Biochemist: The starting design is an antibody Fv against a carrier domain-containing protein from Pseudonocardiaceae.

The target sequence is MSDNNLAAKVDLTLVDEVEEMVRNTAQLICAEQPDVPEPQSLMDLDSFSMVQILLELENTTGMQLLERFENFREGETFRDLAAFVVTLAAEDDAAAAAGEQPDTPAGAQDPARN

The starting heavy and light chains are VH: QVQLQHSGGGLEQPGGSLRISCAASGFTIRNSVMSWVRQAPGKGLQWVSTIIVRINTIHYADSVRGRFTVSRDTSKNMVYLQMNSLRVEDTALYYCVKNEHGSFFWGQGTLVTVSS VL: DIQMTQSPATLSVSPGETVTLSCRASQSISRFLAWYRHKAGQAPMILVSGASSRASGAPARFSGSGYGTEFTLTITSLQSEDFAVYYCLQYLEFNITFGQGTKVEVK

Folding the sequences together gives this model.
């Protein structure tokens, strides 16, 4: 994606815009896989595709999403994921306004336990 | 070209420990999902663990949880499997694999033998 | 964990025959099913992914079908290299699970 396209940033406060970004990202990732149909919901995705989608969303938004995805509860739709992203973006904005580093779950996660 | 080189296999007694290593070349493991899969003599393939390398999130099979630990060193492009409290049933050929939607790139594996 | 059950455990067949192997999942895995051929002394070879998509490099005699909980692999005109063990696996979740295998052997 060219630098000009990246400069046309998605408004992370608007769930409709974020949903379109999520849907387009999922479609792109699945189009790279032979015989995988266009996804209509998160239920059409395997766990490995979800990781790729989250990584691509991080590239697009500059957010950290992959580690925080474990907090995503039983969403089924692209809008559910979009709402989650909007929530996380608001938390990041609030942390930045308070002078904190956004994003680090303070010692709450131990990946070696899983 | 993707290559996965295994090392560290061998013979150990029940209750002992062993570490096996997987050196990746031809790709960078940082944004990869990697797995360990094993096959005991005369048995089928059995999944052991999966690591989402960048965030160090690791899933384990129930049969190894609490005894095996996966780790990675992204600067050396390495994934490790530390096996503690070894049991005879852990005897197997262990494969390090790169996952792409169930399409695995497999190394040649390394044999771990646990016997008294 | 999602359990994968293969049948039959063993097939005794002659070269040139056509066989169908079955794989059942304990819950729906949609299309996220792969088939592998495993010959002794070699790494497993992927044949099919996405239930029906033949892998690059897999011979045209292999075809897969199924959705949800019931899946099949069909091998037409068995060749000498096809006398091996075949595995299905689900990759819907990171907790990947394999079937116990079907051994295809010479009659």
């Amino acid at each position: 994606m060219s630098d000009n396209n990246l400069a046309a940033k998605v408004d992370l406060t608007l769930v409709d815009e974020v949903e379109e970004m999520v849907r387009n990202t999922a479609q792109l990732i699945c189009a790279e896989q032979p015989d995988v149909p266009e996804p209509q919901s998160l239920m059409d995705l395997d766990s490995f595709s979800m990781v790729q989608i989250l990584l691509e969303l991080e590239n697009t938004t500059g957010m950290q999403l992959l580690e925080r995805f474990e907090n995503f509860r039983e969403g089924e739709t692209f809008r559910d994921l979009a709402a989650f992203v909007v929530t996380l973006a608001a938390e990041d904005d609030a942390a930045a306004a308070a002078g904190e580093q956004p994003d680090t779950p303070a010692g709450a996660q131990d990946p070696a336990r899983n | 070209q993707v290559q996965l080189q295994h090392s560290g296999g061998g013979l150990e007694q029940p209750g002992g420990s062993l570490r096996i290593s997987c050196a990746a070349s031809g790709f960078t493991i940082r944004n990869s999902v990697m797995s360990w899969v094993r096959q005991a003599p005369g048995k089928g393939l059995q999944w052991v663990s999966t690591i989402i390398v960048r965030i160090n999130t690791i899933h384990y099979a129930d049969s190894v949880r609490g005894r095996f630990t996966v780790s990675r060193d992204t600067s050396k492009n390495m994934v490790y499997l530390q096996m503690n409290s070894l049991r005879v049933e852990d005897t197997a050929l262990y494969y390090c694999v790169k996952n792409e939607h169930g399409s695995f790139f497999w190394g040649q594996g390394t044999l771990v033998t646990v016997s008294s | 964990d999602i359990q994968m059950t293969q049948s039959p455990a063993t097939l005794s067949v002659s070269p040139g025959e056509t066989v169908t192997l079955s794989c059942r999942a304990s819950q729906s895995i949609s299309r996220f099913l792969a088939w592998y051929r495993h010959k002794a002394g070699q790494a497993p070879m992927i044949l099919v992914s996405g239930a029906s998509s033949r892998a690059s490099g897999a011979p045209a005699r292999f075809s897969g079908s199924g959705y949800g909980t019931e899946f099949t692999l069909t091998i037409t005109s068995l060749q000498s290299e096809d006398f091996a063990v075949y595995y299905c696996l689900q990759y819907l979740e990171f907790n990947i699970t394999f079937g116990q295998g079907t051994k295809v052997e010479v009659k």

How does it sit?

Structural biologist: All structures and binding changes here are computed, with none confirmed by measurement. Numbering runs sequentially along each chain. Target Phe48 is surrounded by heavy Val33, Asn99 and His101 and light Tyr91, Phe94 and Ile96. Heavy Arg54 forms a salt bridge with target Glu58, while light Phe32 lies against the target's Asp44–Asp46 loop. Substitutions go into the template, the best design so far.

Biochemist: Is predicted binding impaired by light Ser30Asn?

Structural biologist: Not at all; it's enhanced, and this becomes the template. Serine has no stable contact, whereas the longer asparagine grazes target Met43 and Asp44. Its amide may suit that loop, though the pose also shifts.

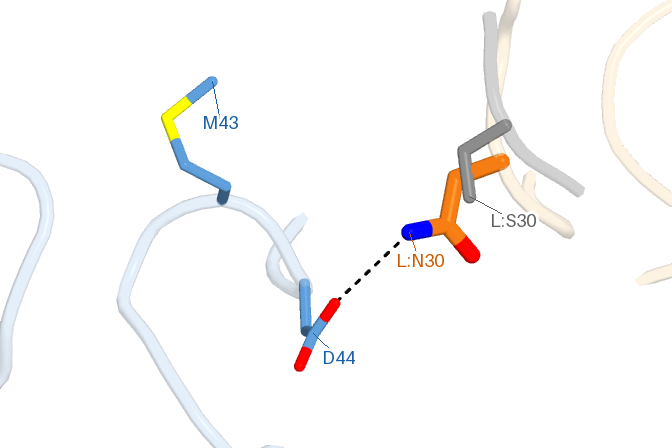
Light Ser30Asn near target Met43 and Asp44, with the old side chain gray, the new one orange and target residues blue. Only one of the repeated predictions is pictured each time, with dashes for its possible hydrogen bonds; the text counts only contacts that most of the models share.

Biochemist: If I introduce heavy Thr57Ile, heavy His101Ser and light Tyr91Leu, does predicted binding go down?

Structural biologist: Yes, it drops. Ile57 gains a contact with target Glu70. Ser101 hydrogen-bonds to target Gln33 and Ser49 but gives up histidine's packing and its bond to Gln52. Leu91 keeps target Phe48 but loses Asp46. Lost packing may outweigh the gains, though no substitution is isolated.

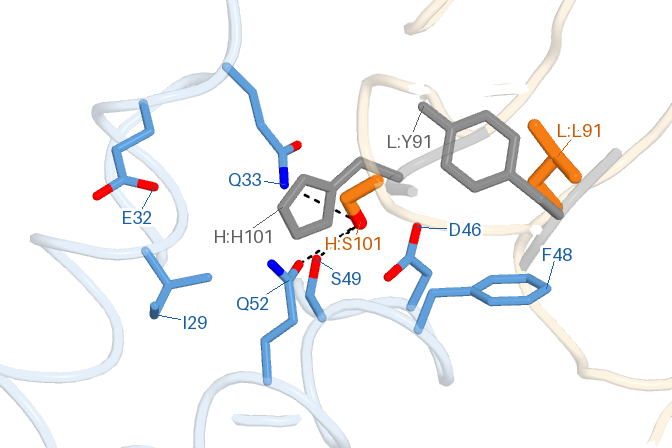
Heavy His101Ser and light Tyr91Leu with target Gln33, Asp46, Phe48, Ser49 and Gln52.

Biochemist: Claim: light Leu92Thr and the template are predicted to bind about equally. True or false?

Structural biologist: False; the variant is predicted to bind far better and becomes the template. Either residue hydrogen-bonds to target Ser47 through its backbone. The changes lie elsewhere: light Ser49 bonds to target Gln33, light Ser53 packs against it, and heavy Glu100 comes near the like-charged target Glu32. The smaller, branched threonine may let the light chain settle differently.

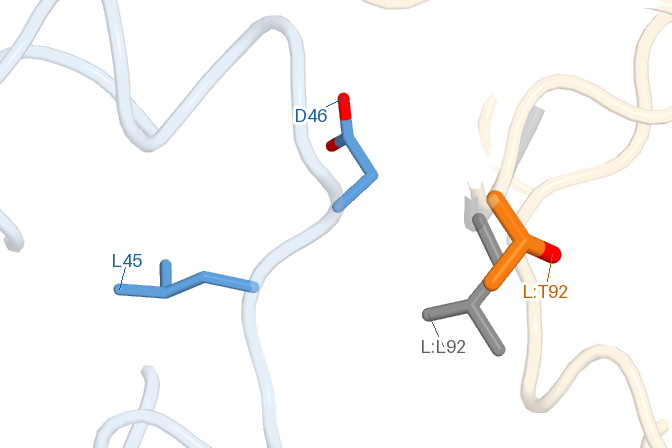
Light Leu92Thr beside target Leu45 and Asp46.

Biochemist: Is heavy Asn31Ile a predicted improvement or regression?

Structural biologist: A large regression. Asparagine brushes target Leu55, while isoleucine finds no lasting partner. The bond from light Ser49 to target Gln33 disappears, as does heavy Glu100's approach to target Glu32. Such a faint local contact hardly explains the size of the drop.

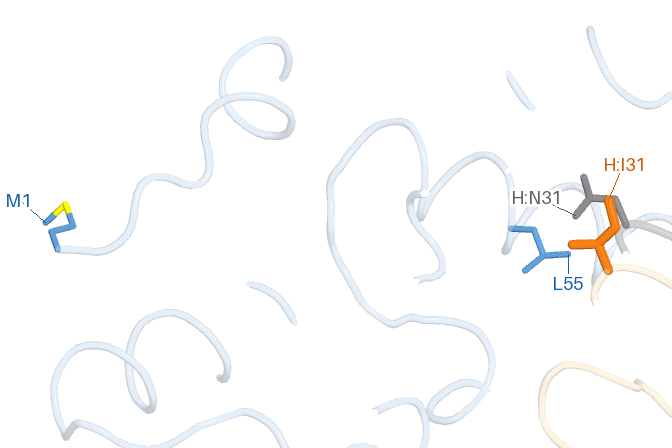
Heavy Asn31Ile with target Met1 and Leu55.

Biochemist: Do heavy Thr50Val, heavy Arg54Val and light Tyr91Ser together reduce the predicted hold?

Structural biologist: Yes, the modelled hold is greatly reduced. Val50 loses threonine's slight touch on target Phe48. Val54 trades the Glu58 salt bridge for packing against target Leu55 and Arg113. Ser91 still meets target Phe48 and bonds to Asp46, but Gln33 loses its bonds from both light Tyr91 and light Ser49. Several of these losses could contribute.

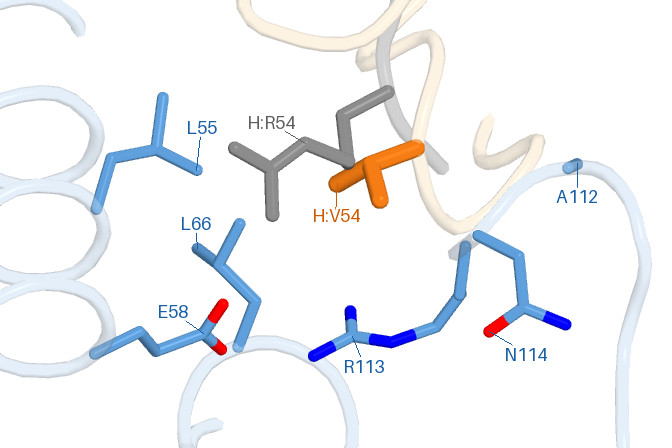
Heavy Arg54Val with target Leu55, Glu58, Leu66 and Arg113.

Biochemist: What would you expect light Tyr91Phe to do to binding, if anything?

Structural biologist: Probably weaken it greatly. The ring still packs against target Asp46 and Phe48, but without the hydroxyl it cannot bond to Gln33. Light Ser49 and Ser53 also let go of Gln33, although light Arg31 gains a bond to the target's Asp44 backbone. I infer that the hydroxyl helps organize this polar patch.

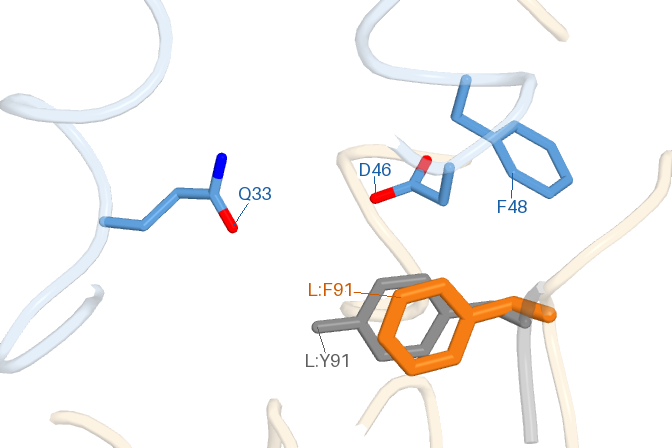
Light Tyr91Phe with target Gln33, Asp46 and Phe48.

Biochemist: Is predicted binding impaired by heavy Ile55Val, heavy Glu100Ser and light Thr92Val?

Structural biologist: Yes, impaired. Val55 still rests against target Leu66 and Glu67, and Val92 retains the backbone bonds to target Ser47. Ser100 removes the like-charge pairing with target Glu32 and grazes Gln52. These contacts offer no clear explanation.

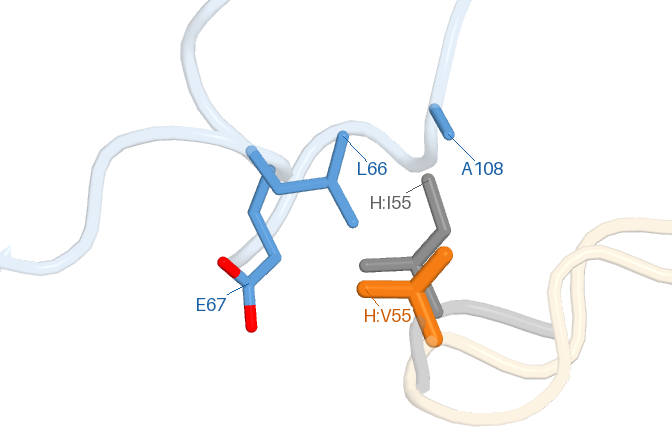
Heavy Ile55Val with target Leu66, Glu67 and Ala108.

Biochemist: With heavy Glu100Asp, heavy His101Tyr and light Tyr91Pro, does predicted binding go down?

Structural biologist: Yes, steeply, and the pose is too uncertain to assign new contacts. In the template, Glu100 sits near target Glu32, His101 bonds to Glu32, Gln33, Ser49 and Gln52, and Tyr91 meets Gln33, Asp46 and Phe48. Aspartate keeps the negative charge, tyrosine might crowd position 101, and proline could distort the light loop, but the causes are inseparable.

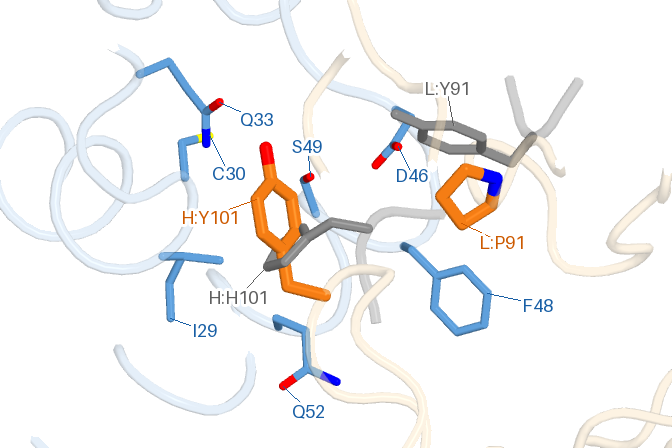
Heavy His101Tyr and light Tyr91Pro with target Gln33, Asp46, Phe48, Ser49 and Gln52.

Biochemist: Claim: a design with heavy Ile58Val, His101Asn and Phe104Asn is predicted to match the template. True or false?

Structural biologist: False; its predicted binding is better, so all three carry forward. Positions 58 and 104 have no stable target contact before or after. Asn101 keeps the backbone bond to target Gln33 and the bond and packing with Ser49, while dropping Ile29, Glu32 and Gln52. Heavy Glu100 no longer approaches target Glu32. Less repulsion might help, but no single substitution can take the credit.

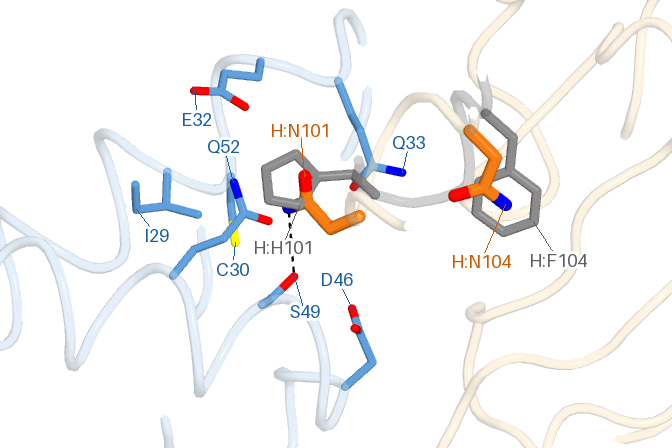
Heavy His101Asn and Phe104Asn with target Ile29, Glu32, Gln33, Ser49 and Gln52.

Biochemist: Are heavy Arg54Lys, heavy Thr57Leu and light Tyr91Ser together a predicted improvement or regression?

Structural biologist: A large regression. Arg54 by now bridges target Glu58 and Glu67 and touches Leu66; lysine keeps Glu58 alone and meets Leu55. Position 57 stays out of contact. Ser91 keeps target Phe48 and replaces packing on Asp46 with a hydrogen bond. The pose shifts, and light Arg31 and Ser53 release target Val36, Gln33 and Pro34, suggesting a broad disturbance.

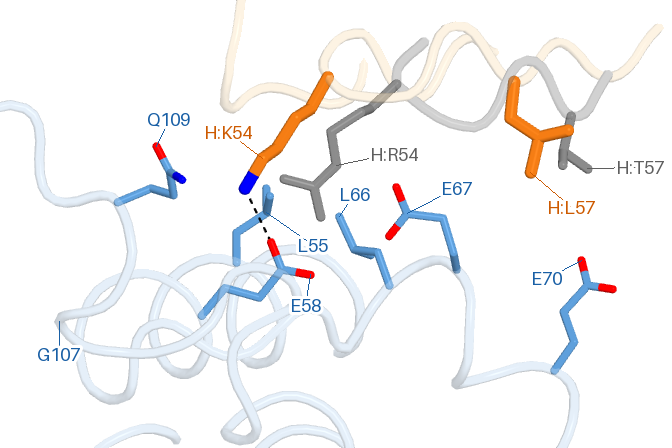
Heavy Arg54Lys and Thr57Leu with target Leu55, Glu58, Leu66, Glu67 and Glu70.

Biochemist: Does light Arg31Tyr reduce the predicted hold?

Structural biologist: No, the modelled hold is about the same, and the template stays. Both side chains lie against target Val36. Tyrosine adds Pro37 and a bond to the Asp44 backbone, so extra contacts here apparently bring no net benefit.

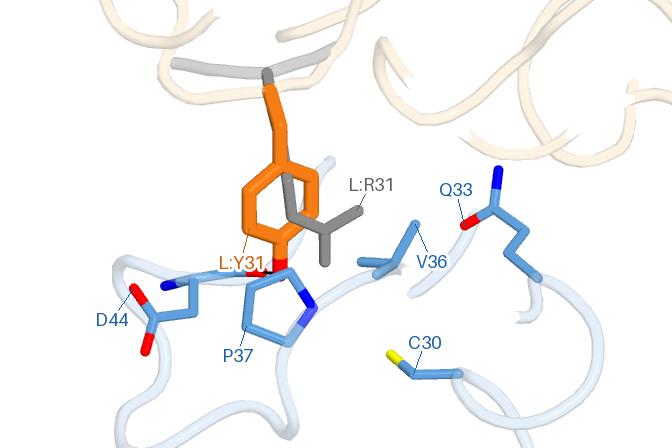
Light Arg31Tyr with target Val36, Pro37 and Asp44.

Biochemist: What would you expect from heavy Arg54Tyr?

Structural biologist: Probably weaker binding. Tyrosine keeps target Leu66 and adds Leu55, but forfeits the salt bridges to Glu58 and Glu67. This lone substitution suggests that packing cannot replace positive charge between those acids.

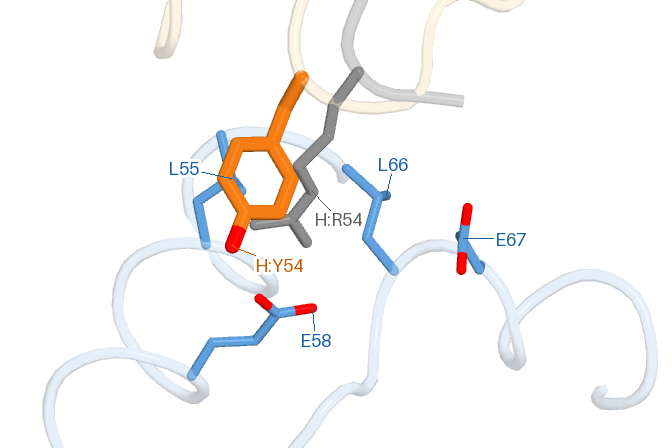
Heavy Arg54Tyr with target Leu55, Glu58, Leu66 and Glu67.

Biochemist: Is predicted binding impaired by heavy Val33Ile?

Structural biologist: Yes, impaired. Both residues contact target Phe48 and Val51, but heavy Asn101 loses its bond to target Ser49. The extra carbon may crowd a snug site and displace its neighbors.

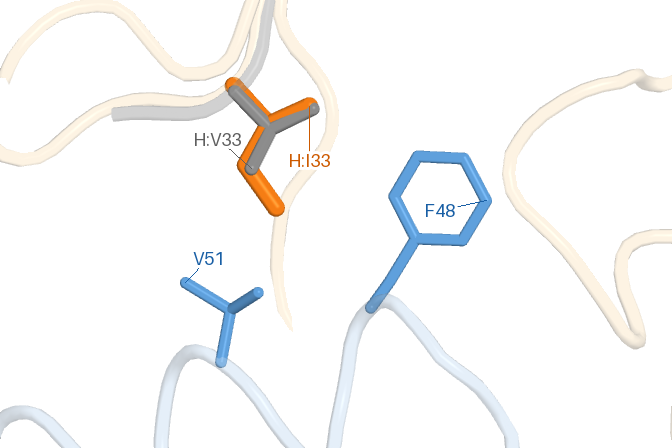
Heavy Val33Ile against target Phe48 and Val51.

Biochemist: If I introduce light Asn95Gln, does predicted binding go down?

Structural biologist: No, it holds steady, and the template is unchanged. Neither amide has a persistent target contact, which may be why the added length is tolerated.

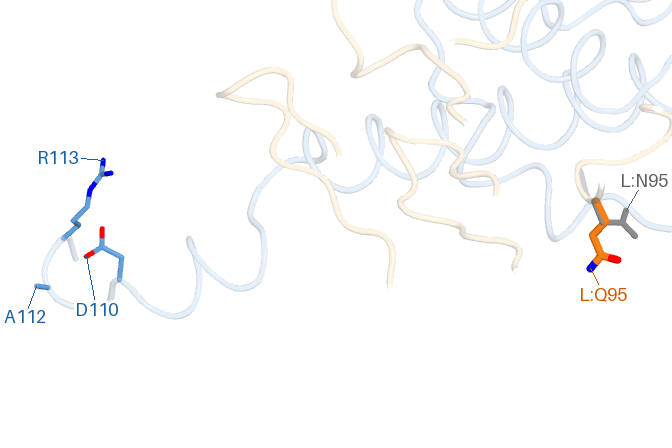
Light Asn95Gln with target Asp110, Ala112 and Arg113.

Biochemist: Claim: a design with heavy Ile55Met, light Tyr91His and light Phe94Asn is predicted to match the template. True or false?

Structural biologist: False; its predicted binding is far worse, with no reliable pose. In the template, Ile55 covers target Leu66 and Glu67, Tyr91 covers Asp46 and Phe48, and Phe94 covers Ser47, Phe48 and Val51. Smaller, more polar residues around Phe48 could be costly, though the new contacts are unknown and methionine may contribute.

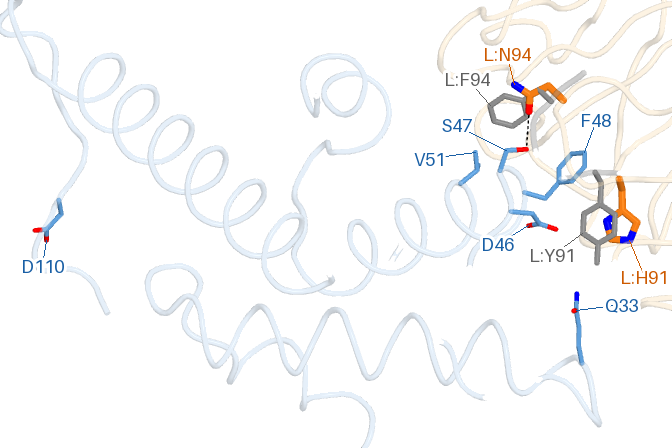
Light Tyr91His and Phe94Asn with target Asp46, Ser47, Phe48 and Val51.

Biochemist: Which design comes out best overall?

Structural biologist: The one carrying light Ser30Asn and Leu92Thr with heavy Ile58Val, His101Asn and Phe104Asn. It is predicted to bind far better than the start, with a confidently modelled interface.

Its sequences are VH: QVQLQHSGGGLEQPGGSLRISCAASGFTIRNSVMSWVRQAPGKGLQWVSTIIVRINTVHYADSVRGRFTVSRDTSKNMVYLQMNSLRVEDTALYYCVKNENGSNFWGQGTLVTVSS VL: DIQMTQSPATLSVSPGETVTLSCRASQSINRFLAWYRHKAGQAPMILVSGASSRASGAPARFSGSGYGTEFTLTITSLQSEDFAVYYCLQYTEFNITFGQGTKVEVK

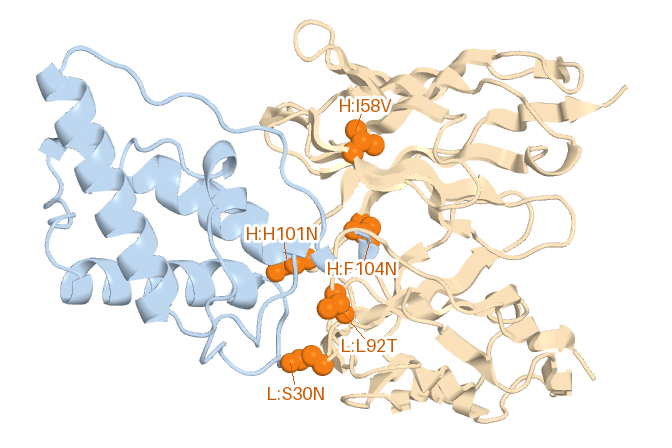
The final complex, with the target pale blue, the binder pale orange and side chains that differ from the start as orange spheres.

Biochemist: What does this target want from a binder?

Structural biologist: The predictions favor a snug, largely hydrophobic enclosure for target Phe48, built from heavy Val33 and Asn99 and light Tyr91, Phe94 and Ile96. They favor arginine at heavy 54 for target Glu58 and Glu67, with heavy Ile55 against Leu66.

Around that core, they favor compact polar residues: light Thr92 with its backbone bonded to target Ser47, light Asn30 bonded to the Met43 backbone, and light Ser49 and Ser53 at Gln33. Heavy Asn101 serves target Gln33 and Ser49, though its own benefit is not isolated. Light 31 accepts arginine or tyrosine, and light 95 either amide.

They disfavor enlarging heavy Val33 to isoleucine, putting isoleucine at heavy 31, removing the charge at heavy 54, and replacing light Tyr91, where even losing the hydroxyl carries a large predicted cost.